This site on a bacterial acetyl-CoA synthetase poses a problem of mixed chemistry. Greasy side chains, many of them on beta strands, lie among acidic and basic ones. A binder has to cover the nonpolar surface while giving the charges either a partner or access to water.

The target sequence is: MPDAEIKGVLVQEMITGGKEIILGMSRDPQFGPLLMFGLGGIYIEILKDVSFRIAPIGLNEAEEMIQEIRSFPLLKGARGERPVDINTVVDNILRLSQLVTDFPEIIEMDINPLIVFPEGGGTIALDARMTIL

The starting binder is a nanobody of 113 residues: DVQLQASGGGSVQAGGSLRLSCVASQNLTQFAIMGWYRQVPGSQRERVALIFREKISYAGSVEGRFTISRDNAKNSIYLQMNNLKPEDSAVYYCRAHGWRIYWGQGTQVTVSS

The predicted pose of the binder on its target:
Amino acid sequence: MPDAEIKGVLVQEMITGGKEIILGMSRDPQFGPLLMFGLGGIYIEILKDVSFRIAPIGLNEAEEMIQEIRSFPLLKGARGERPVDINTVVDNILRLSQLVTDFPEIIEMDINPLIVFPEGGGTIALDARMTIL
Amino acid sequence: DVQLQASGGGSVQAGGSLRLSCVASQNLTQFAIMGWYRQVPGSQRERVALIFREKISYAGSVEGRFTISRDNAKNSIYLQMNNLKPEDSAVYYCRAHGWRIYWGQGTQVTVSS
């Protein structure tokens, strides 16, 4: 805890130019790991603009999950902006899917915020939380 | 905040039918898995029926008699209960699972023989 604030400040200065997204998982007793995807800020907090899948998922489902949110045009670079690195977001979703499938003791998890940069720039997780049973 | 309002309970003779409704205070698209649980006094809540997209899961004891449906336009899910038996008597609860699990208030179903 004592050093997190210093590292947080440095990371924030490095991340200008990306967009905030959120990945999450909440395990359902009947259906298993419920994955969640959305944009951060008002999109998830107020508009509840999220999409869901049950892990494990493949490439097609990860791509569909991203495209289903109403705010998806913002990730494509609306109004002349460059698209974000959607391919790395897909990879992050697939890795989360595999992680929660391999480790059933994880009952809740979120990566919030996850910053995605313009195409080719990848992602950086600024905070992640996990509840293990 | 999320509120789930269950209704449609009541008393009915064995062999009868009831239709439960659950109306959400917010758009259902923020919820993934929705459905119904029931509880008899002194017991744990048990799954009755859950729906997620095209996937539906029924408890074995109700399969073939109960039908769950979801109407996003009306922010509602329904449970059509046919050929009711005394053992179906319970408090029925609506459940939604999105970012978290949310429960509605129960509605009593009483089936007399």
């Amino acid at each position: 805890m004592p050093d997190a604030e210093i590292k947080g400040v440095l990371v924030q200065e490095m991340i200008t130019g990306g967009k905030e997204i959120i990945l999450g998982m909440s395990r359902d007793p009947q259906f298993g790991p419920l994955l969640m995807f959305g944009l951060g800020g008002i999109y998830i907090e107020i508009l509840k603009d999220v999409s869901f899948r049950i892990a494990p998922i493949g490439l097609n489902e990860a791509e569909e999950m991203i495209q289903e949110i109403r705010s998806f045009p913002l990730l494509k670079g609306a109004r002349g902006e460059r698209p974000v690195d959607i391919n790395t977001v897909v990879d992050n979703i697939l890795r989360l899917s595999q992680l929660v499938t391999d480790f059933p003791e994880i009952i809740e998890m979120d990566i919030n915020p996850l910053i995605v940069f313009p195409e080719g720039g990848g992602t950086i997780a600024l905070d992640a939380r996990m509840t293990i049973l | 905040d999320v509120q789930l309002q269950a209704s449609g309970g009541g008393s009915v003779q064995a062999g009868g039918s009831l239709r439960l409704s659950c109306v959400a205070s917010q758009n259902l698209t923020q919820f993934a898995i929705m459905g119904w649980y029931r509880q008899v006094p002194g017991s744990q809540r048990e799954r009755v029926a859950l729906i997620f997209r095209e996937k539906i899961s029924y408890a074995g004891s109700v399969e073939g008699r109960f039908t769950i449906s979801r109407d996003n336009a009306k922010n509602s899910i329904y449970l059509q209960m046919n050929n009711l038996k005394p053992e179906d008597s319970a408090v029925y609860y609506c459940r939604a699972h999105g970012w978290r699990i949310y429960w509605g208030q129960g509605t009593q179903v009483t089936v007399s023989s």

All structures and outcomes here are computed rather than measured. Numbering is sequential along each chain and follows no antibody scheme. Each mutant is built on the running best and compared with it, beginning with the starting design.

I33→N, in the binder's first recognition loop, CDR1, is predicted to weaken binding greatly. The isoleucine rests against target D28, F31 and L34, and with asparagine there the binder cannot be placed reliably. A polar amide is probably a poor substitute beside two hydrophobic side chains, though there are no new contacts to check this against.

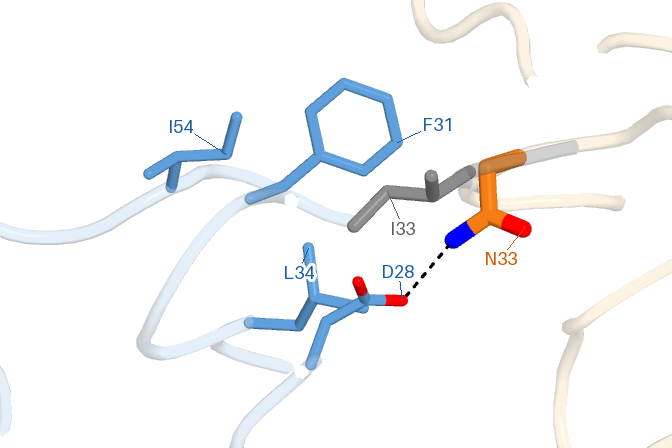
Binder I33→N with target D28, F31, L34 and I54, showing the old side chain in gray, the new one in orange and target residues in blue. Here and below, any dashes link polar atoms that lie close in one sampled model; the description keeps to bonds found in a majority of the models.

Q30→A, also in CDR1: a better predicted binder. Glutamine and alanine both touch target K48, so the contact needs neither the length nor the amide. A methyl group may fit beside the lysine more easily, with less flexibility to give up. This mutant becomes the running best.

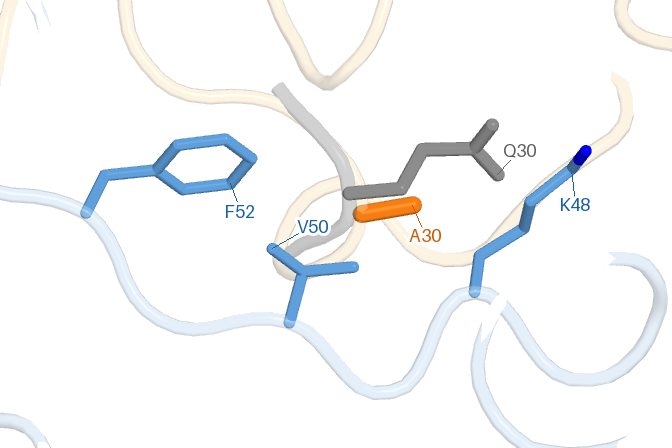
Binder Q30→A with target K48, V50 and F52.

In CDR3, W99→F lowers predicted binding. Tryptophan spans target I22, M36, I44 and V50, whereas phenylalanine reaches only M36 and I44. Binder H97 also loses its hydrogen bond and packing with target D28. The smaller ring seems unable to cover this broad hydrophobic patch, and tryptophan stays.

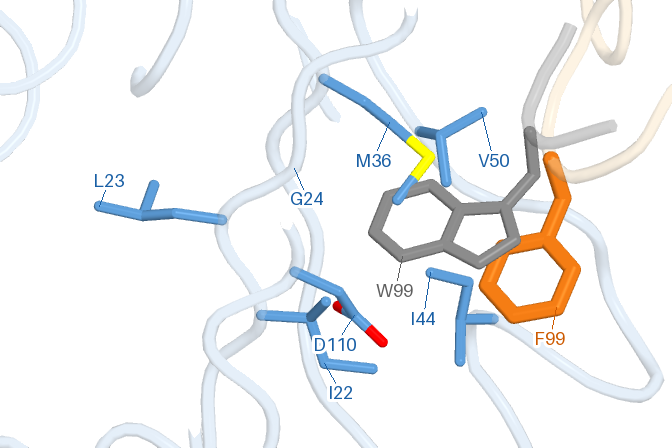
Binder W99→F with target residues including I22, M36, I44 and V50.

Introduced into CDR2, R53→K leaves the computed affinity about the same. Arginine forms a salt bridge with target E68 but sits near the like charge of target R53. Lysine keeps that positive neighbor and loses the bridge, while binder S57 gains a hydrogen bond to target Q30. These changes may cancel, and the running best keeps its arginine.

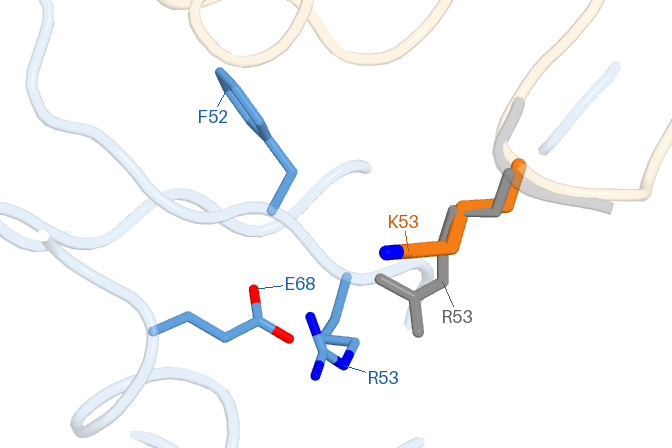
Binder R53→K with target F52, R53 and E68.

As I read the prediction, Y102→F in CDR3 is a loss for binding. Tyrosine only grazes target K48, and phenylalanine makes no consistent contact. Meanwhile binder W99 gives up target I22 and I44 and meets K48. The hydroxyl may therefore help indirectly, by holding the loop in position, and tyrosine is retained.

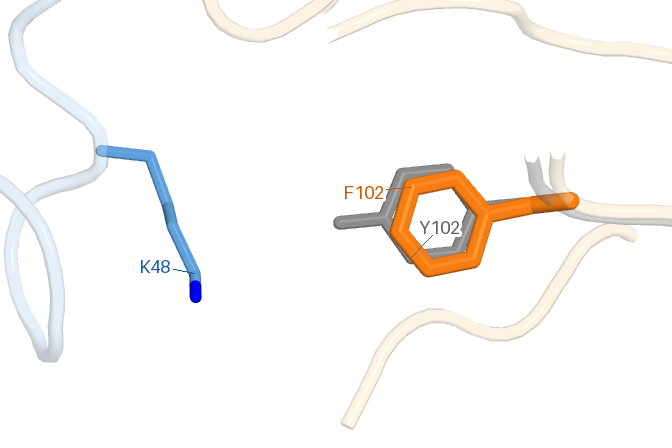
Binder Y102→F with target K48.

Predicted affinity for A32→T in CDR1: compromised. Alanine nestles against target L34 and F52, but threonine keeps only F52. Binder A30 also parts from target K48, although binder F52 and S57 pick up contacts. The branched side chain probably crowds a close fit, so alanine stays.

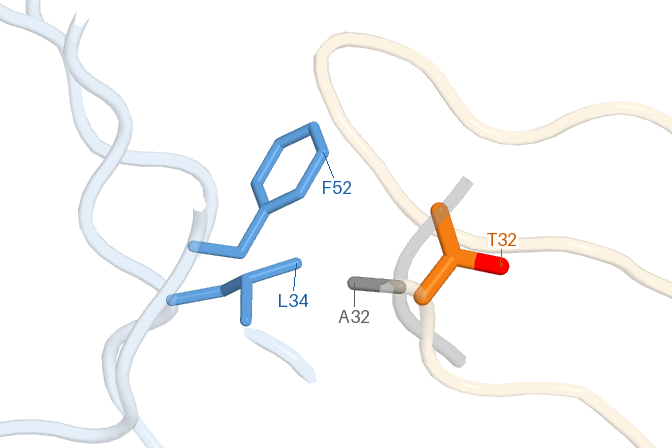
Binder A32→T with target L34 and F52.

G98→Y in the binder's CDR3 sharply weakens modelled binding. Glycine just brushes target L34, M36 and F52, while tyrosine lies against K48 and F52. Some contacts appear elsewhere, but binder A30 loses target K48, and binder A32 loses target L34 and F52. The ring appears to displace CDR1 from its own partners, and the replacement is dropped.

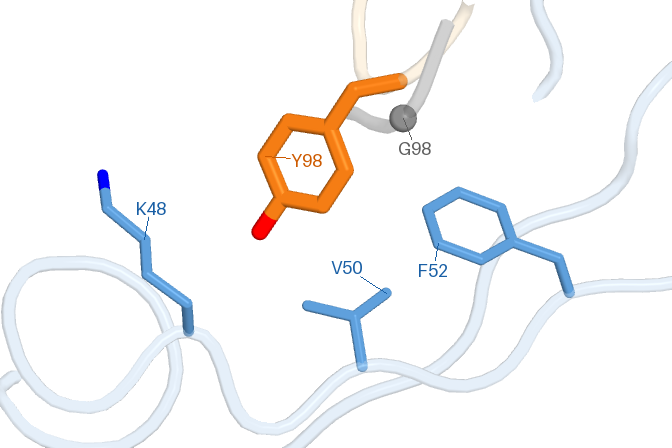
Binder G98→Y with target K48, V50 and F52.

I33→L in CDR1: a much worse binder, by prediction. Both isomers touch target D28 and F31, but the surroundings rearrange. Although a few new contacts form, binder A30 loses target K48, binder A32 loses target L34, and binder H97 no longer hydrogen bonds to target D28. Isoleucine stays, and its branching pattern seems to matter along with its hydrophobicity.

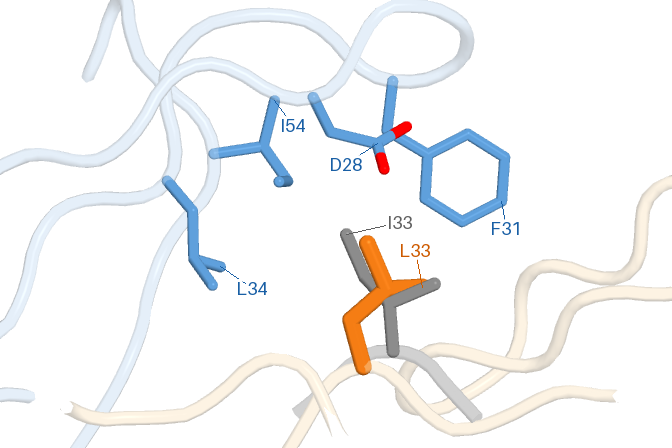
Binder I33→L with target D28, F31, L34 and I54.

Here A30→R, in CDR1, lowers expected binding. Alanine sits against target K48, whereas arginine finds no lasting partner, and binder A32 comes away from target L34 and F52. A long, positive side chain beside a lysine plausibly suffers from both size and charge. The running best is unchanged.

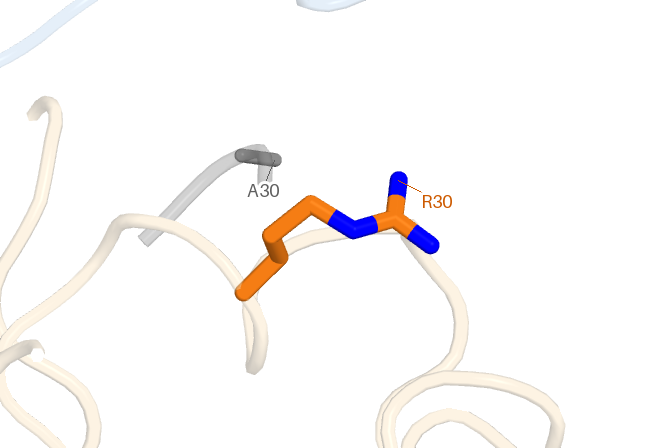
Binder A30→R, with the old binder laid onto the new pose and no target residue near enough to draw.

Placed in CDR3, H97→K improves the predicted affinity. Histidine hydrogen bonds to target S26 and D28 and touches L34. Lysine keeps the L34 contact and forms a salt bridge with D28, as binder R95 loses its own bridge to that aspartate. Binder F52 also gains contacts with target L34 and R53. The acid has in effect changed partners, which suggests that position 97 is the better place to reach it from. The lysine joins A30 in the running best.

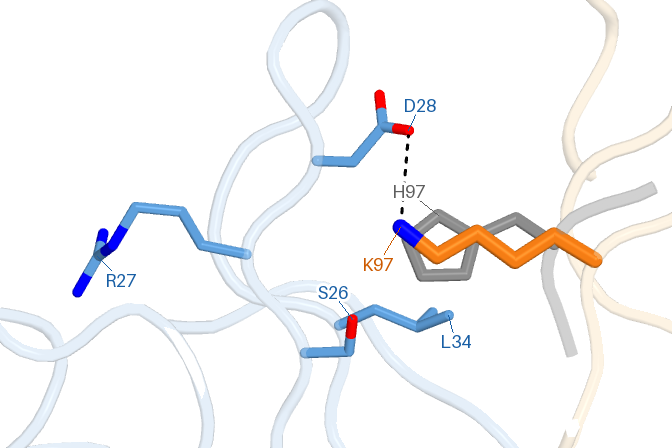
Binder H97→K with target S26, R27, D28 and L34.

By my reading, G98→Q in CDR3 is a large loss for predicted binding. Glycine skims target M36 and F52. Glutamine settles on F52, and binder R53 gains a salt bridge to target E68, but binder A30 and A32 lose the same contacts as they did with tyrosine at 98. Two quite different side chains cause a similar disruption, pointing to a lack of room or a backbone shape that needs glycine. Glycine is kept.

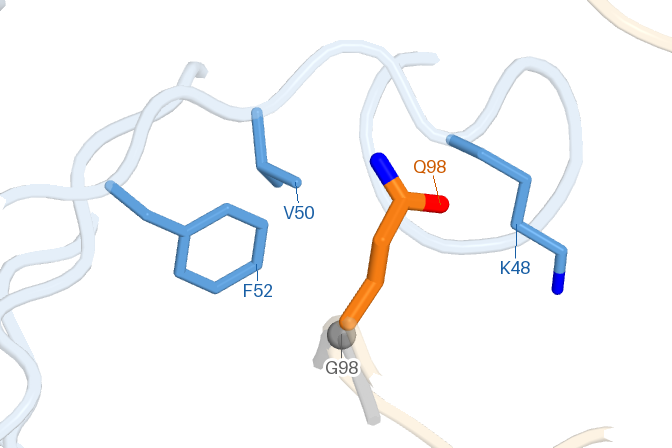
Binder G98→Q with target K48, V50 and F52.

Computed affinity for F52→Y in the binder's CDR2: improved. Phenylalanine touches target F31, L34, F52, R53 and I54. Tyrosine keeps just F31 and I54, but adds a hydrogen bond to the backbone of I54. One well-placed polar bond apparently outweighs the lost packing, and this mutant becomes the running best.

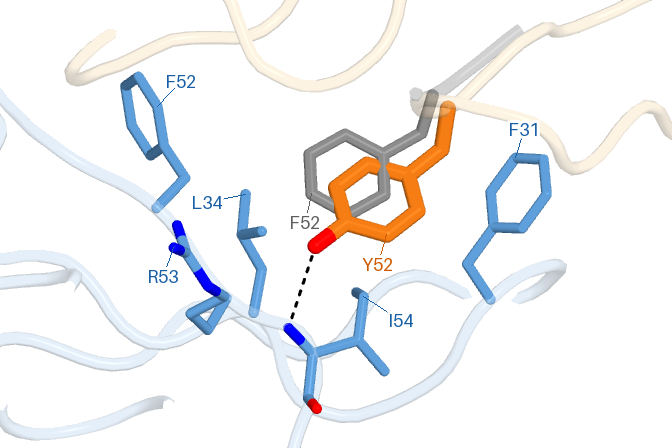
Binder F52→Y with target F31, L34, F52, R53 and I54.

K55→F in the binder's CDR2 is expected to weaken binding severely. Lysine leans on target F31, so an aromatic ring might seem a natural partner, yet the mutant yields no trustworthy arrangement of the complex. The contacts do not explain why, and lysine remains.

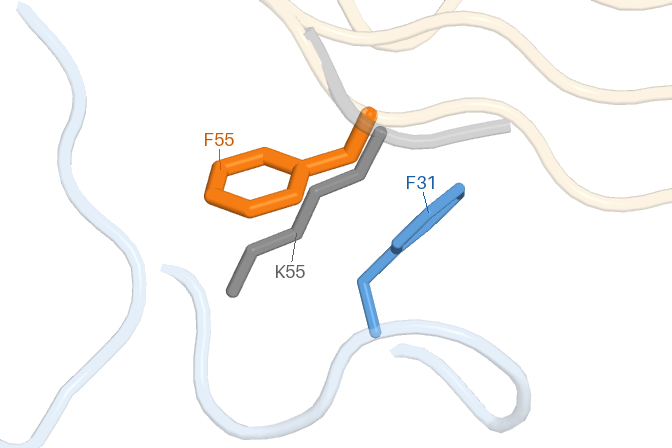
Binder K55→F with target F31, the mutant laid onto the earlier design's pose.

A30→L in CDR1: a far worse predicted binder. Leucine touches target K48 as alanine does, while binder Q26 loses its contact with that lysine. So small a change hardly accounts for the size of the drop. Still, glutamine, arginine and leucine all trail alanine, which suggests that size is the shared problem. Alanine stays.

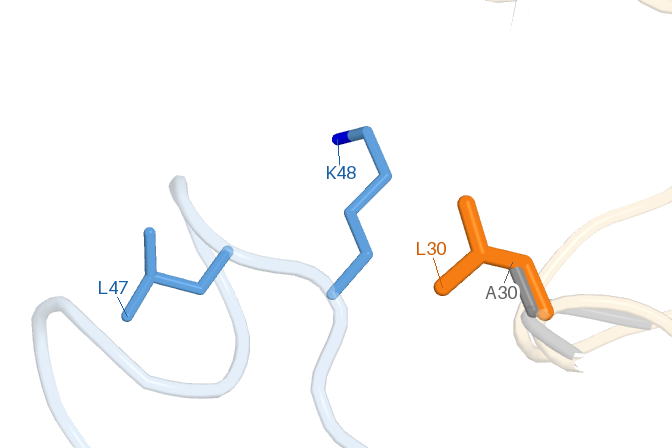
Binder A30→L with target L47 and K48.

Here A32→I, in the same loop, lowers modelled binding steeply. Alanine fits against target L34 and F52, whereas the isoleucine mutant has no dependable docking position. Together with the threonine result, this implies too little space for a branched side chain, even a hydrophobic one. The replacement is not kept.

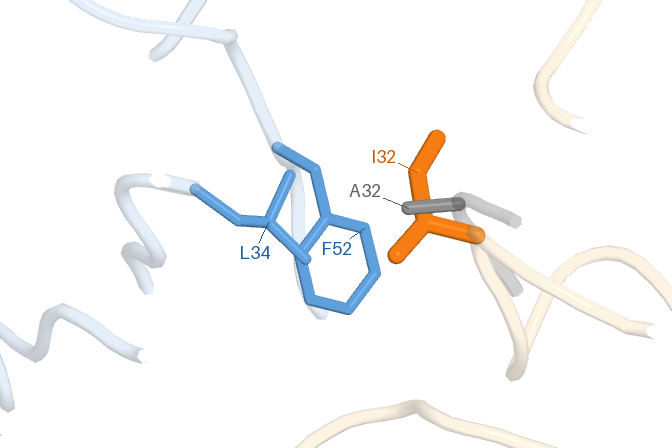
Binder A32→I with target L34 and F52.

The best design overall is Q30→A/F52→Y/H97→K. It is predicted to bind far better than the starting nanobody, and its interface is modelled with confidence.

Its sequence is: DVQLQASGGGSVQAGGSLRLSCVASQNLTAFAIMGWYRQVPGSQRERVALIYREKISYAGSVEGRFTISRDNAKNSIYLQMNNLKPEDSAVYYCRAKGWRIYWGQGTQVTVSS

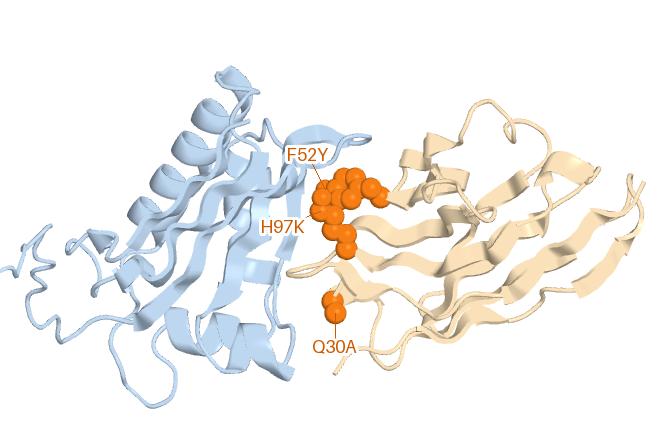
The whole final complex, with the target in pale blue, the binder in pale orange and the side chains of Q30→A/F52→Y/H97→K as orange spheres.

For this target, the predictions favor hydrophobic side chains of particular shapes. Binder W99 supplies a broad ring over target I22, M36 and I44, and binder I33 fits against target D28 and F31. Binder L50, Y52, K55 and S57 also gather around target F31.

They also favor well-placed polar partners. In the final complex, binder K97 pairs with target D28 and hydrogen bonds to S26, while binder Y52 bonds to the backbone of target I54. Binder R47 and S57 hydrogen bond to target Q30, and binder D1 forms a salt bridge with target K48, though no mutant tests those positions. Binder position 53 accepts arginine or lysine about equally.

Near target K48, L34 and F52, the predictions favor keeping the binder small, with alanine at 30 and 32 and glycine at 98. They argue against adding bulk at those positions, swapping binder I33 even for its isomer, shrinking W99, removing the hydroxyl of Y102 or putting phenylalanine at 55.